We start from a nanobody modelled against a DksA/TraR C4-type zinc finger domain-containing protein. Its CDR3 lies along a target helix, its framework meets the end of that helix, and its CDR2 covers the loop that follows.

The target: MHHQKRLNDEIAQIKLKILTMLSKSAYPTHQHLIQILDNTANNEWLDCAAEKLGPEYAFLISRMTKLEAAVSQIEIGQYGYCCDCEEKIPAKSLELDPATQRCTKCAQ

The starting nanobody: EVQLLESGGGEVQPGGSLRLSCAASGFTFSSYSMSWYRQAPGKQREWVSTILPKGTALYAESVKGRFTISRDNAKNTLYLQMSSLRAEDTAVYYCAAWIYNSRTEEVSRYWGQGTLVTVKP

Co-folded model of the target and the binder:
Amino acid sequence: MHHQKRLNDEIAQIKLKILTMLSKSAYPTHQHLIQILDNTANNEWLDCAAEKLGPEYAFLISRMTKLEAAVSQIEIGQYGYCCDCEEKIPAKSLELDPATQRCTKCAQ
Amino acid sequence: EVQLLESGGGEVQPGGSLRLSCAASGFTFSSYSMSWYRQAPGKQREWVSTILPKGTALYAESVKGRFTISRDNAKNTLYLQMSSLRAEDTAVYYCAAWIYNSRTEEVSRYWGQGTLVTVKP
Repeated sequence: MHHQKRLNDEIAQIKLKILTMLSKSAYPTHQHLIQILDNTANNEWLDCAAEKLGPEYAFLISRMTKLEAAVSQIEIGQYGYCCDCEEKIPAKSLELDPATQRCTKCAQ
Repeated sequence: EVQLLESGGGEVQPGGSLRLSCAASGFTFSSYSMSWYRQAPGKQREWVSTILPKGTALYAESVKGRFTISRDNAKNTLYLQMSSLRAEDTAVYYCAAWIYNSRTEEVSRYWGQGTLVTVKP
């Protein structure tokens, strides 16, 4: 599916960016976190990262959370429906951001 | 403790009907999206149908027109009415519940243990 690939690609990019930021840190604990995250299963990765990473990663974690929620919605057949009113989310909104959770009316 | 308990599985002839039930407890049932999945022998688990909290029903293409999902929020029960059953519908059917919290952006997800449906060749 078009949006599923976009979501998975961005998730992979965020994971890589987080690992790259950790690899450039001078703190030994960040080098250990790389090993932990590299050995963490996909379904636990975000929870582990959110628990162990500091506030400088908060934007990336928040974005990944939205992306993972959208992937979950695809898996259960709910993708593209507003989480508040259950109406279809406009196709233009999903083209702009495939992690969109609300229709235009409920997003206001 | 969240619990999802499926029932109503059994053996049926091709073209027959079955009604599956999923009794739910341990969460606010009316707030959750409720789904059916199935897993045939040797295959990956596949999505069958979802009913959203306000009653919007969604179906996999392979079951549209033959299966009907419904929920009774007063009884905390999810249903799947299956009609015109075929051999390829043979599978263990699983109830699932999930919710997206738009304020925290978190997903909670729970699975039942499954009920076997066998459509005889």

Residues are numbered sequentially along each chain, not by an antibody scheme. The binder's W47 and T50 hydrogen-bond to the backbone of target I76, and binder S33 bonds to target Q78. On one side, binder K54 and T56 hold target E86; on the other, binder E105 and R109 form salt bridges with target K66 and E75. Nothing here is measured: the structures are predicted, and every effect on binding is a computed judgment of the modelled interface.

Our first mutant combines T50F with R109Y and is computed to be strongly unfavorable. These replacements remove the hydroxyl that bonds to target I76 and the charge that pairs with target E75. The nanobody can no longer be placed reliably, and we cannot divide the blame.

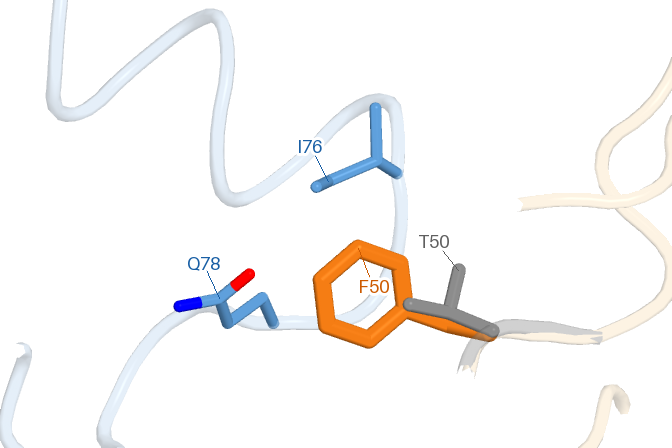
T50F, overlaid on the earlier pose near target I76 and Q78, with the old side chain gray, the new one orange and target residues blue. Dashes in these pictures mark polar contacts in a single prediction; the discussion ignores those that don't recur across predictions.

Pairing T56Y with W98I is also computed to be highly unfavorable. Binder T56 normally bonds to target E86, while W98 spreads across target Q73, I76 and Q78. Either loss could matter, but there is no dependable model of the new contacts.

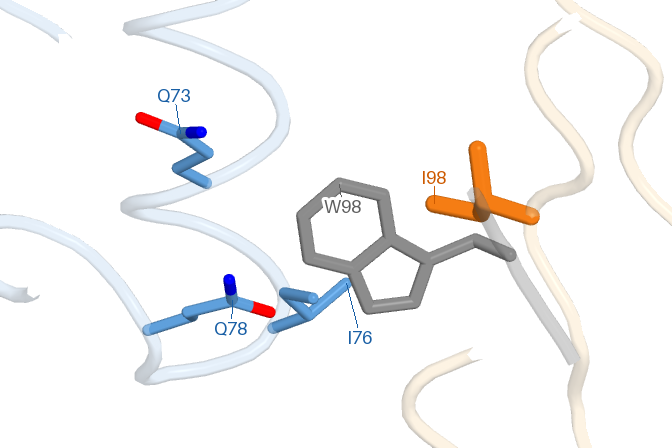
W98I, overlaid on the earlier pose, with target Q73, I76 and Q78.

T50N, on its own, is computed to be very unfavorable, and the binding mode becomes uncertain. Asparagine can hydrogen-bond too, so polarity seems insufficient. Threonine's short, branched shape probably matters for reaching the backbone of target I76.

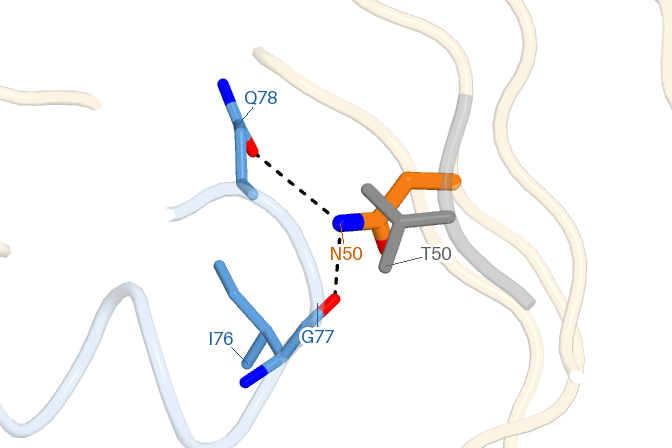
T50N beside target I76, G77 and Q78.

Next come L52I and Y100F, together computed to be unfavorable. In the starting design, L52 rests against target Q78 and E86, and Y100 against target A69, C83 and Q101. Moving a branch and removing a hydroxyl look like mild changes, yet they leave no trustworthy pose to explain the result.

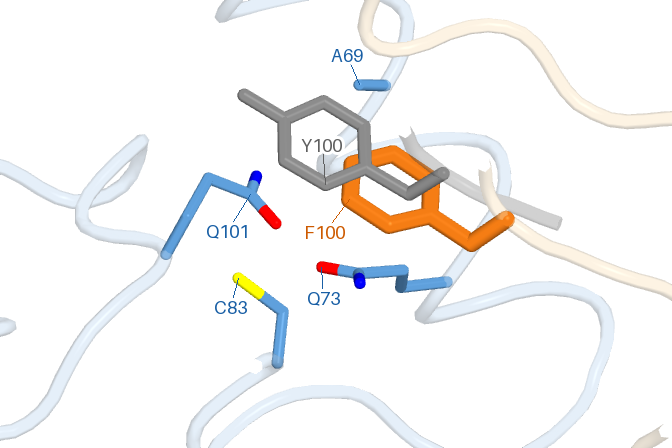
Y100F with target A69, Q73, C83 and Q101.

The mutant carrying G55R and L58I is computed to be favorable and becomes the running best. Isoleucine keeps leucine's contact with target Y81 and adds target G77, while binder L52 and T56 also reach that tyrosine. Position 55 only grazes target E86, before and after, and the salt bridge to target K66 is lost. A snugger CDR2 may be the reason, though neither replacement can take sole credit.

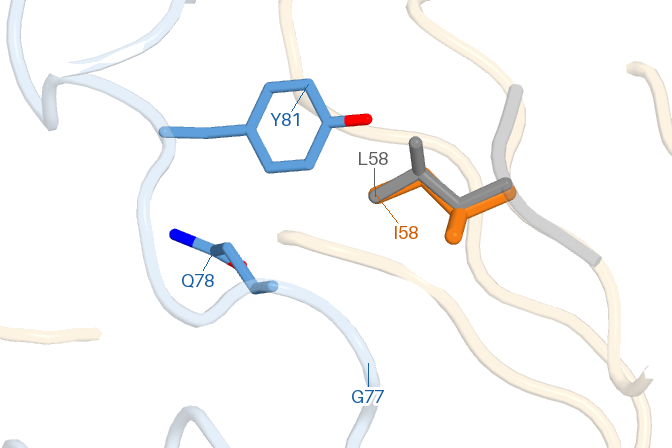
L58I among target G77, Q78 and Y81.

On that background, S35M in CDR1 is computed to be favorable, and we carry it forward. Serine hardly reaches target I76, whereas methionine lies against it. Covering this hydrophobic side chain plausibly outweighs the lost hydrogen bond from binder Y37 to the backbone of target E75.

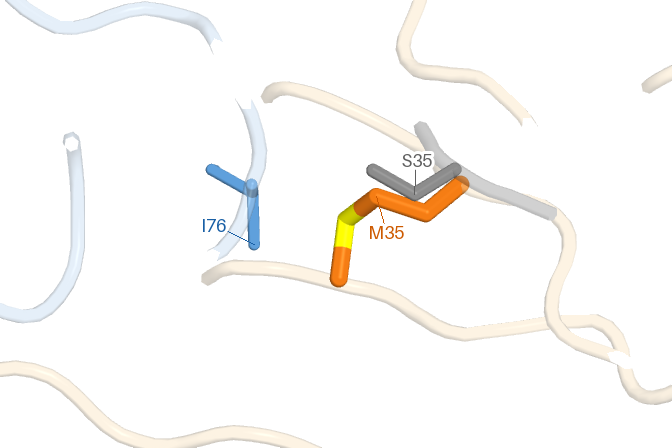
S35M next to target I76.

With L52N, the change is computed to be strongly unfavorable. In the running best, leucine touches target Q78, Y81 and E86. The mutant has no reliable placement, so we can only infer that a polar amide substitutes poorly for that packing surface.

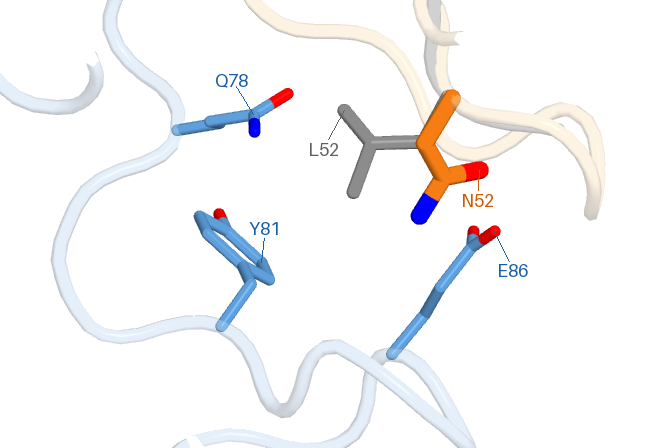
L52N, superimposed on the earlier pose, with target Q78, Y81 and E86.

M35E is computed to be unfavorable. Glutamate gives up methionine's contact with target I76 and merely brushes target S72. The nanobody shifts, gaining contacts with target N43, E68 and A69 but losing the hydrogen bonds made by its own S33 and T50. A charge is probably unwelcome beside the isoleucine.

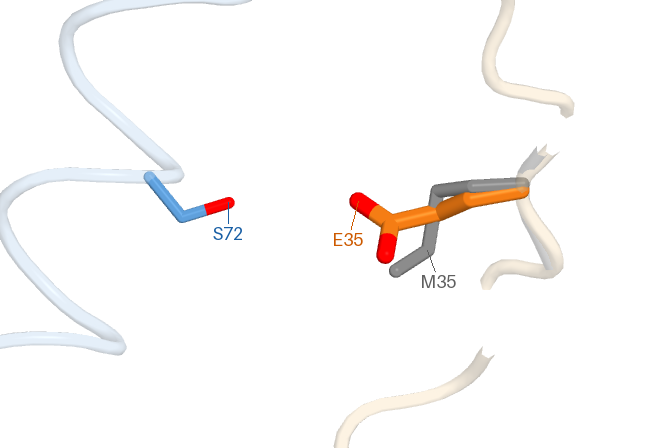
M35E near target S72, with the old binder overlaid on the new pose.

Back in CDR2, L52F is computed to be unfavorable by a wide margin, with no convincing pose. Phenylalanine is hydrophobic like leucine, which suggests that the space against target Q78, Y81 and E86 also selects for size and shape.

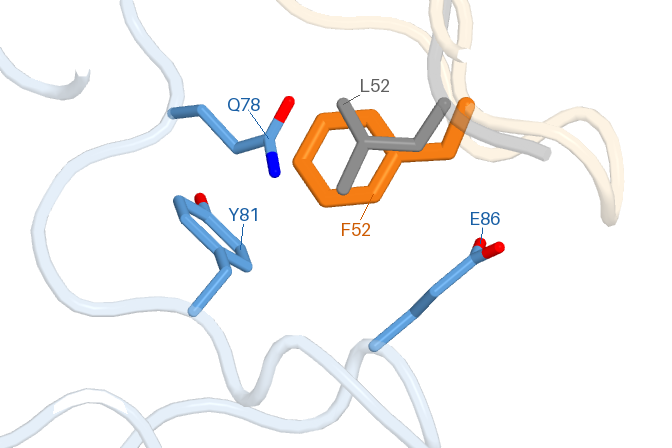
L52F beside target Q78, Y81 and E86.

The K54N mutant is computed to be highly unfavorable. Lysine bonds to the backbone of target D84, lies along target E86 and bonds to that glutamate through its own backbone. Asparagine may be too short to span this stretch, although its placement is too uncertain to tell.

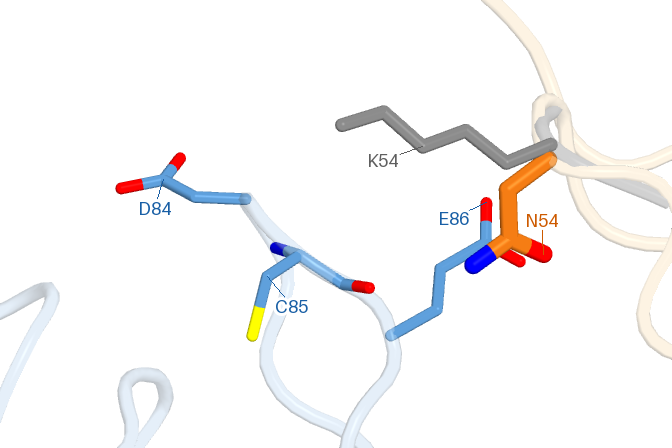
K54N, overlaid on the earlier pose, with target D84, C85 and E86.

In CDR1, S33Y is computed to be strongly unfavorable. Serine's hydrogen bond to target Q78 gives way to ring contacts with target I76 and Q78. Meanwhile binder I58 loses touch with target Q78, and binder W98 loses a hydrogen bond to target S72. The added bulk seems to cost a useful bond and disturb its neighbors.

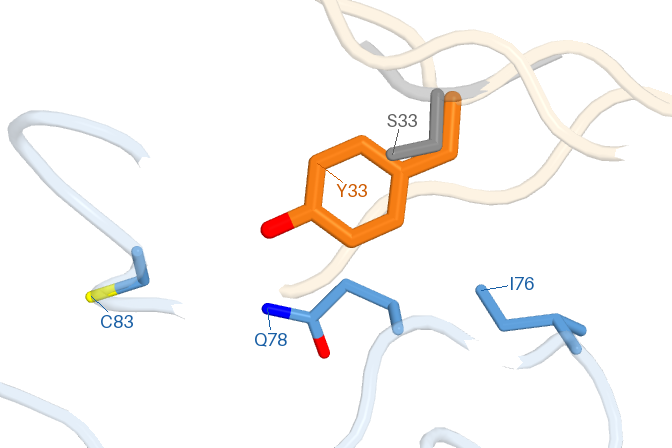
S33Y with target I76, Q78 and C83.

I58N is likewise computed to be very unfavorable. Isoleucine covers target G77, Q78 and Y81, and with asparagine no well-defined complex emerges. A likely reading is that this patch, with its aromatic ring, prefers a nonpolar partner.

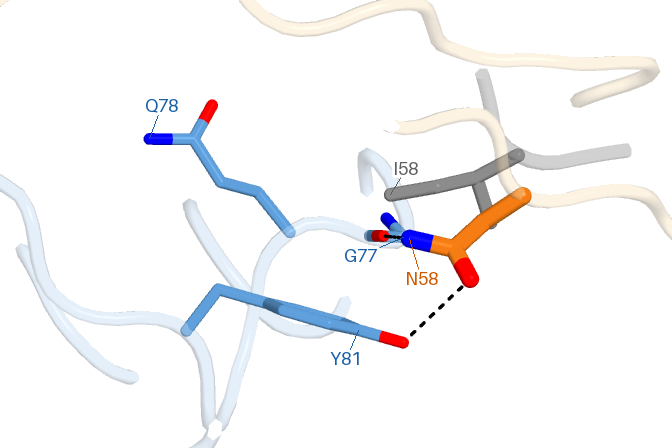
I58N facing target G77, Q78 and Y81.

Shortening a side chain with L52V is computed to be heavily unfavorable. Valine may fall short of target Q78, Y81 and E86, all of which leucine reaches, but the modelled arrangement is too doubtful to confirm that.

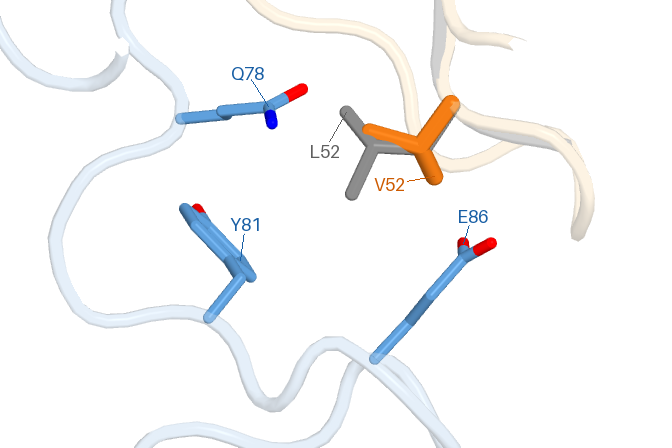
L52V, superimposed on the earlier pose, near target Q78, Y81 and E86.

The double mutant T50W with T56N is computed to be strongly unfavorable. T50 now both touches target I76 and bonds to its backbone, while T56 meets target Y81 and E86. The nanobody finds no settled position. Crowding by tryptophan is plausible, but we cannot separate it from the other replacement.

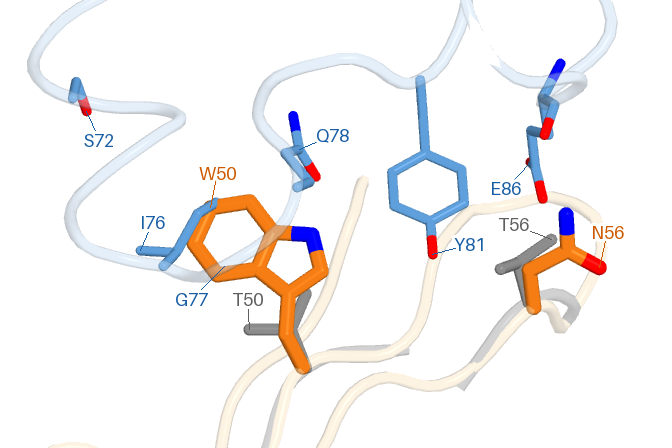
T50W and T56N, overlaid on the earlier pose, with target S72, I76, G77, Q78, Y81 and E86.

In CDR3, R109F is computed to be favorable and joins the running best. The salt bridge to target E75 disappears, and the ring settles against target S72 and I76. That extra cover on the helix may more than repay the lost charge pair.

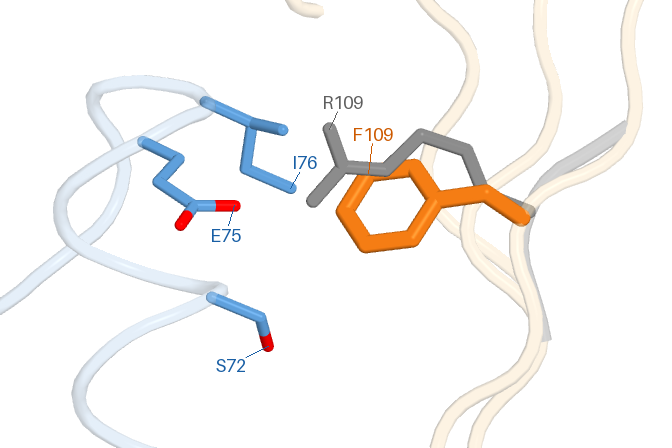
R109F alongside target S72, E75 and I76.

The reversion I58L is computed to be roughly neutral, so isoleucine stays. Leucine keeps target Q78 and Y81 but loses target G77, while binder Y37 regains its bond to the backbone of target E75. Either aliphatic residue seems to serve, which cautions us against crediting the earlier gain to L58I alone.

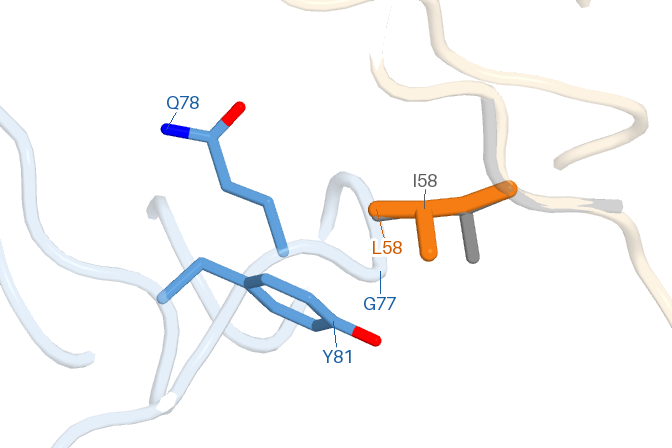
I58L with target G77, Q78 and Y81.

F109K is computed to make little difference, and phenylalanine remains. Lysine trades the contacts with target S72 and I76 for a salt bridge to target E75. Apparently either kind of interaction can work here. The contacts do not explain why arginine, with the same bridge, fares less well than phenylalanine.

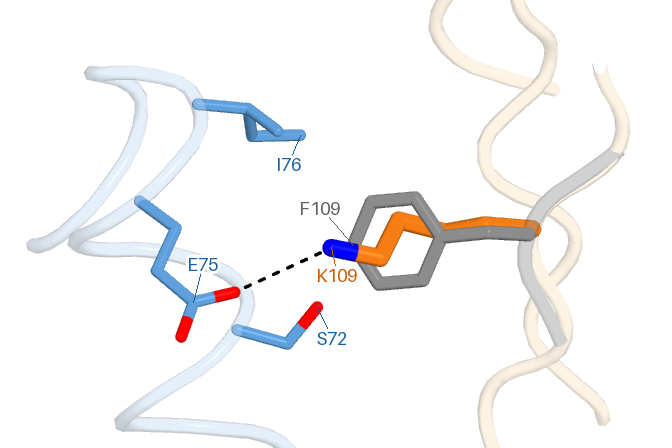
F109K near target S72, E75 and I76.

For T56H, the computed effect is about neutral, and it is not carried forward. Histidine gives up threonine's bonds to target E86 but stays against target Y81 and hydrogen-bonds to it. That may offset the losses, which include binder K54's bond to target D84.

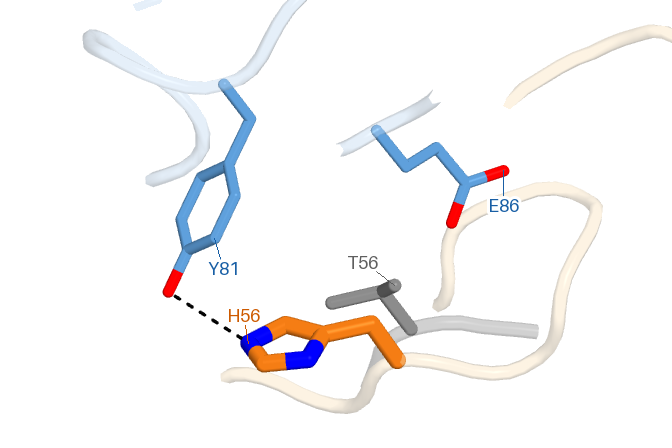
T56H beside target Y81 and E86.

P53K is computed to be unfavorable. Proline scarcely meets target E86, whereas lysine engages it and bonds to the backbones of target C83 and D84. However, binder T50 loses its packing with target I76, binder T56 leaves target Y81, and binder K54 switches its bond from target D84 to C85. Proline may be holding CDR2 in a useful shape.

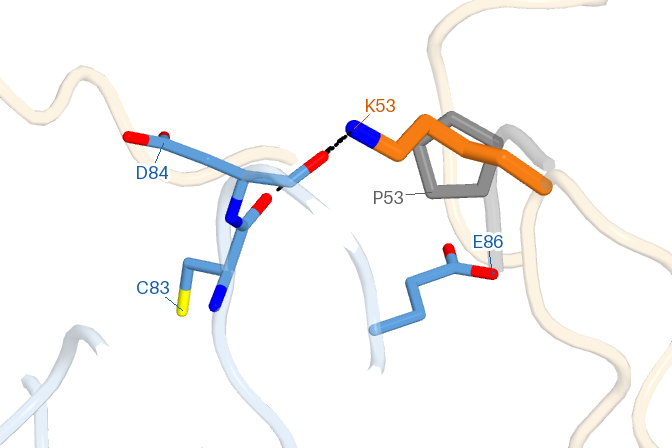
P53K with target C83, D84 and E86.

The best design overall therefore carries S35M, G55R, L58I and R109F. It is computed to be far more favorable than the start, though its predicted interface is only moderately confident.

Its sequence: EVQLLESGGGEVQPGGSLRLSCAASGFTFSSYSMMWYRQAPGKQREWVSTILPKRTAIYAESVKGRFTISRDNAKNTLYLQMSSLRAEDTAVYYCAAWIYNSRTEEVSFYWGQGTLVTVKP

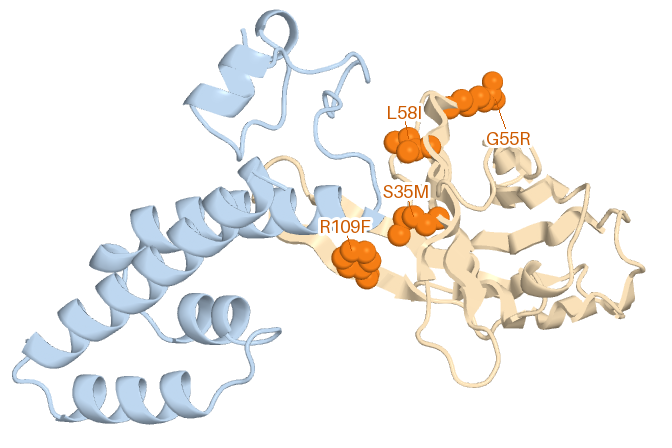
The final complex, with the target pale blue, the binder pale orange and the side chains that differ from the start as orange spheres.

So what does this target want? The predictions favor nonpolar cover around target I76, supplied by binder M35, W47, W98 and F109, with W47 and T50 bonding to its backbone. Binder position 109 has some freedom, since a lysine paired with target E75 does about as well.

Along the target loop from G77 to E86, they favor a binder with a small hydrogen-bonding serine at 33, leucine specifically at 52, proline at 53, a long lysine at 54, and isoleucine or leucine at 58. Position 56 accepts threonine or histidine, while the contribution of R55 remains unresolved.

They argue against an acidic residue at binder position 35, a bulky ring at 33 or 52, a shortened side chain at 52, and asparagine at 50, 52, 54 or 58. They also warn against judging a replacement by its own new contacts without checking what its neighbors lose.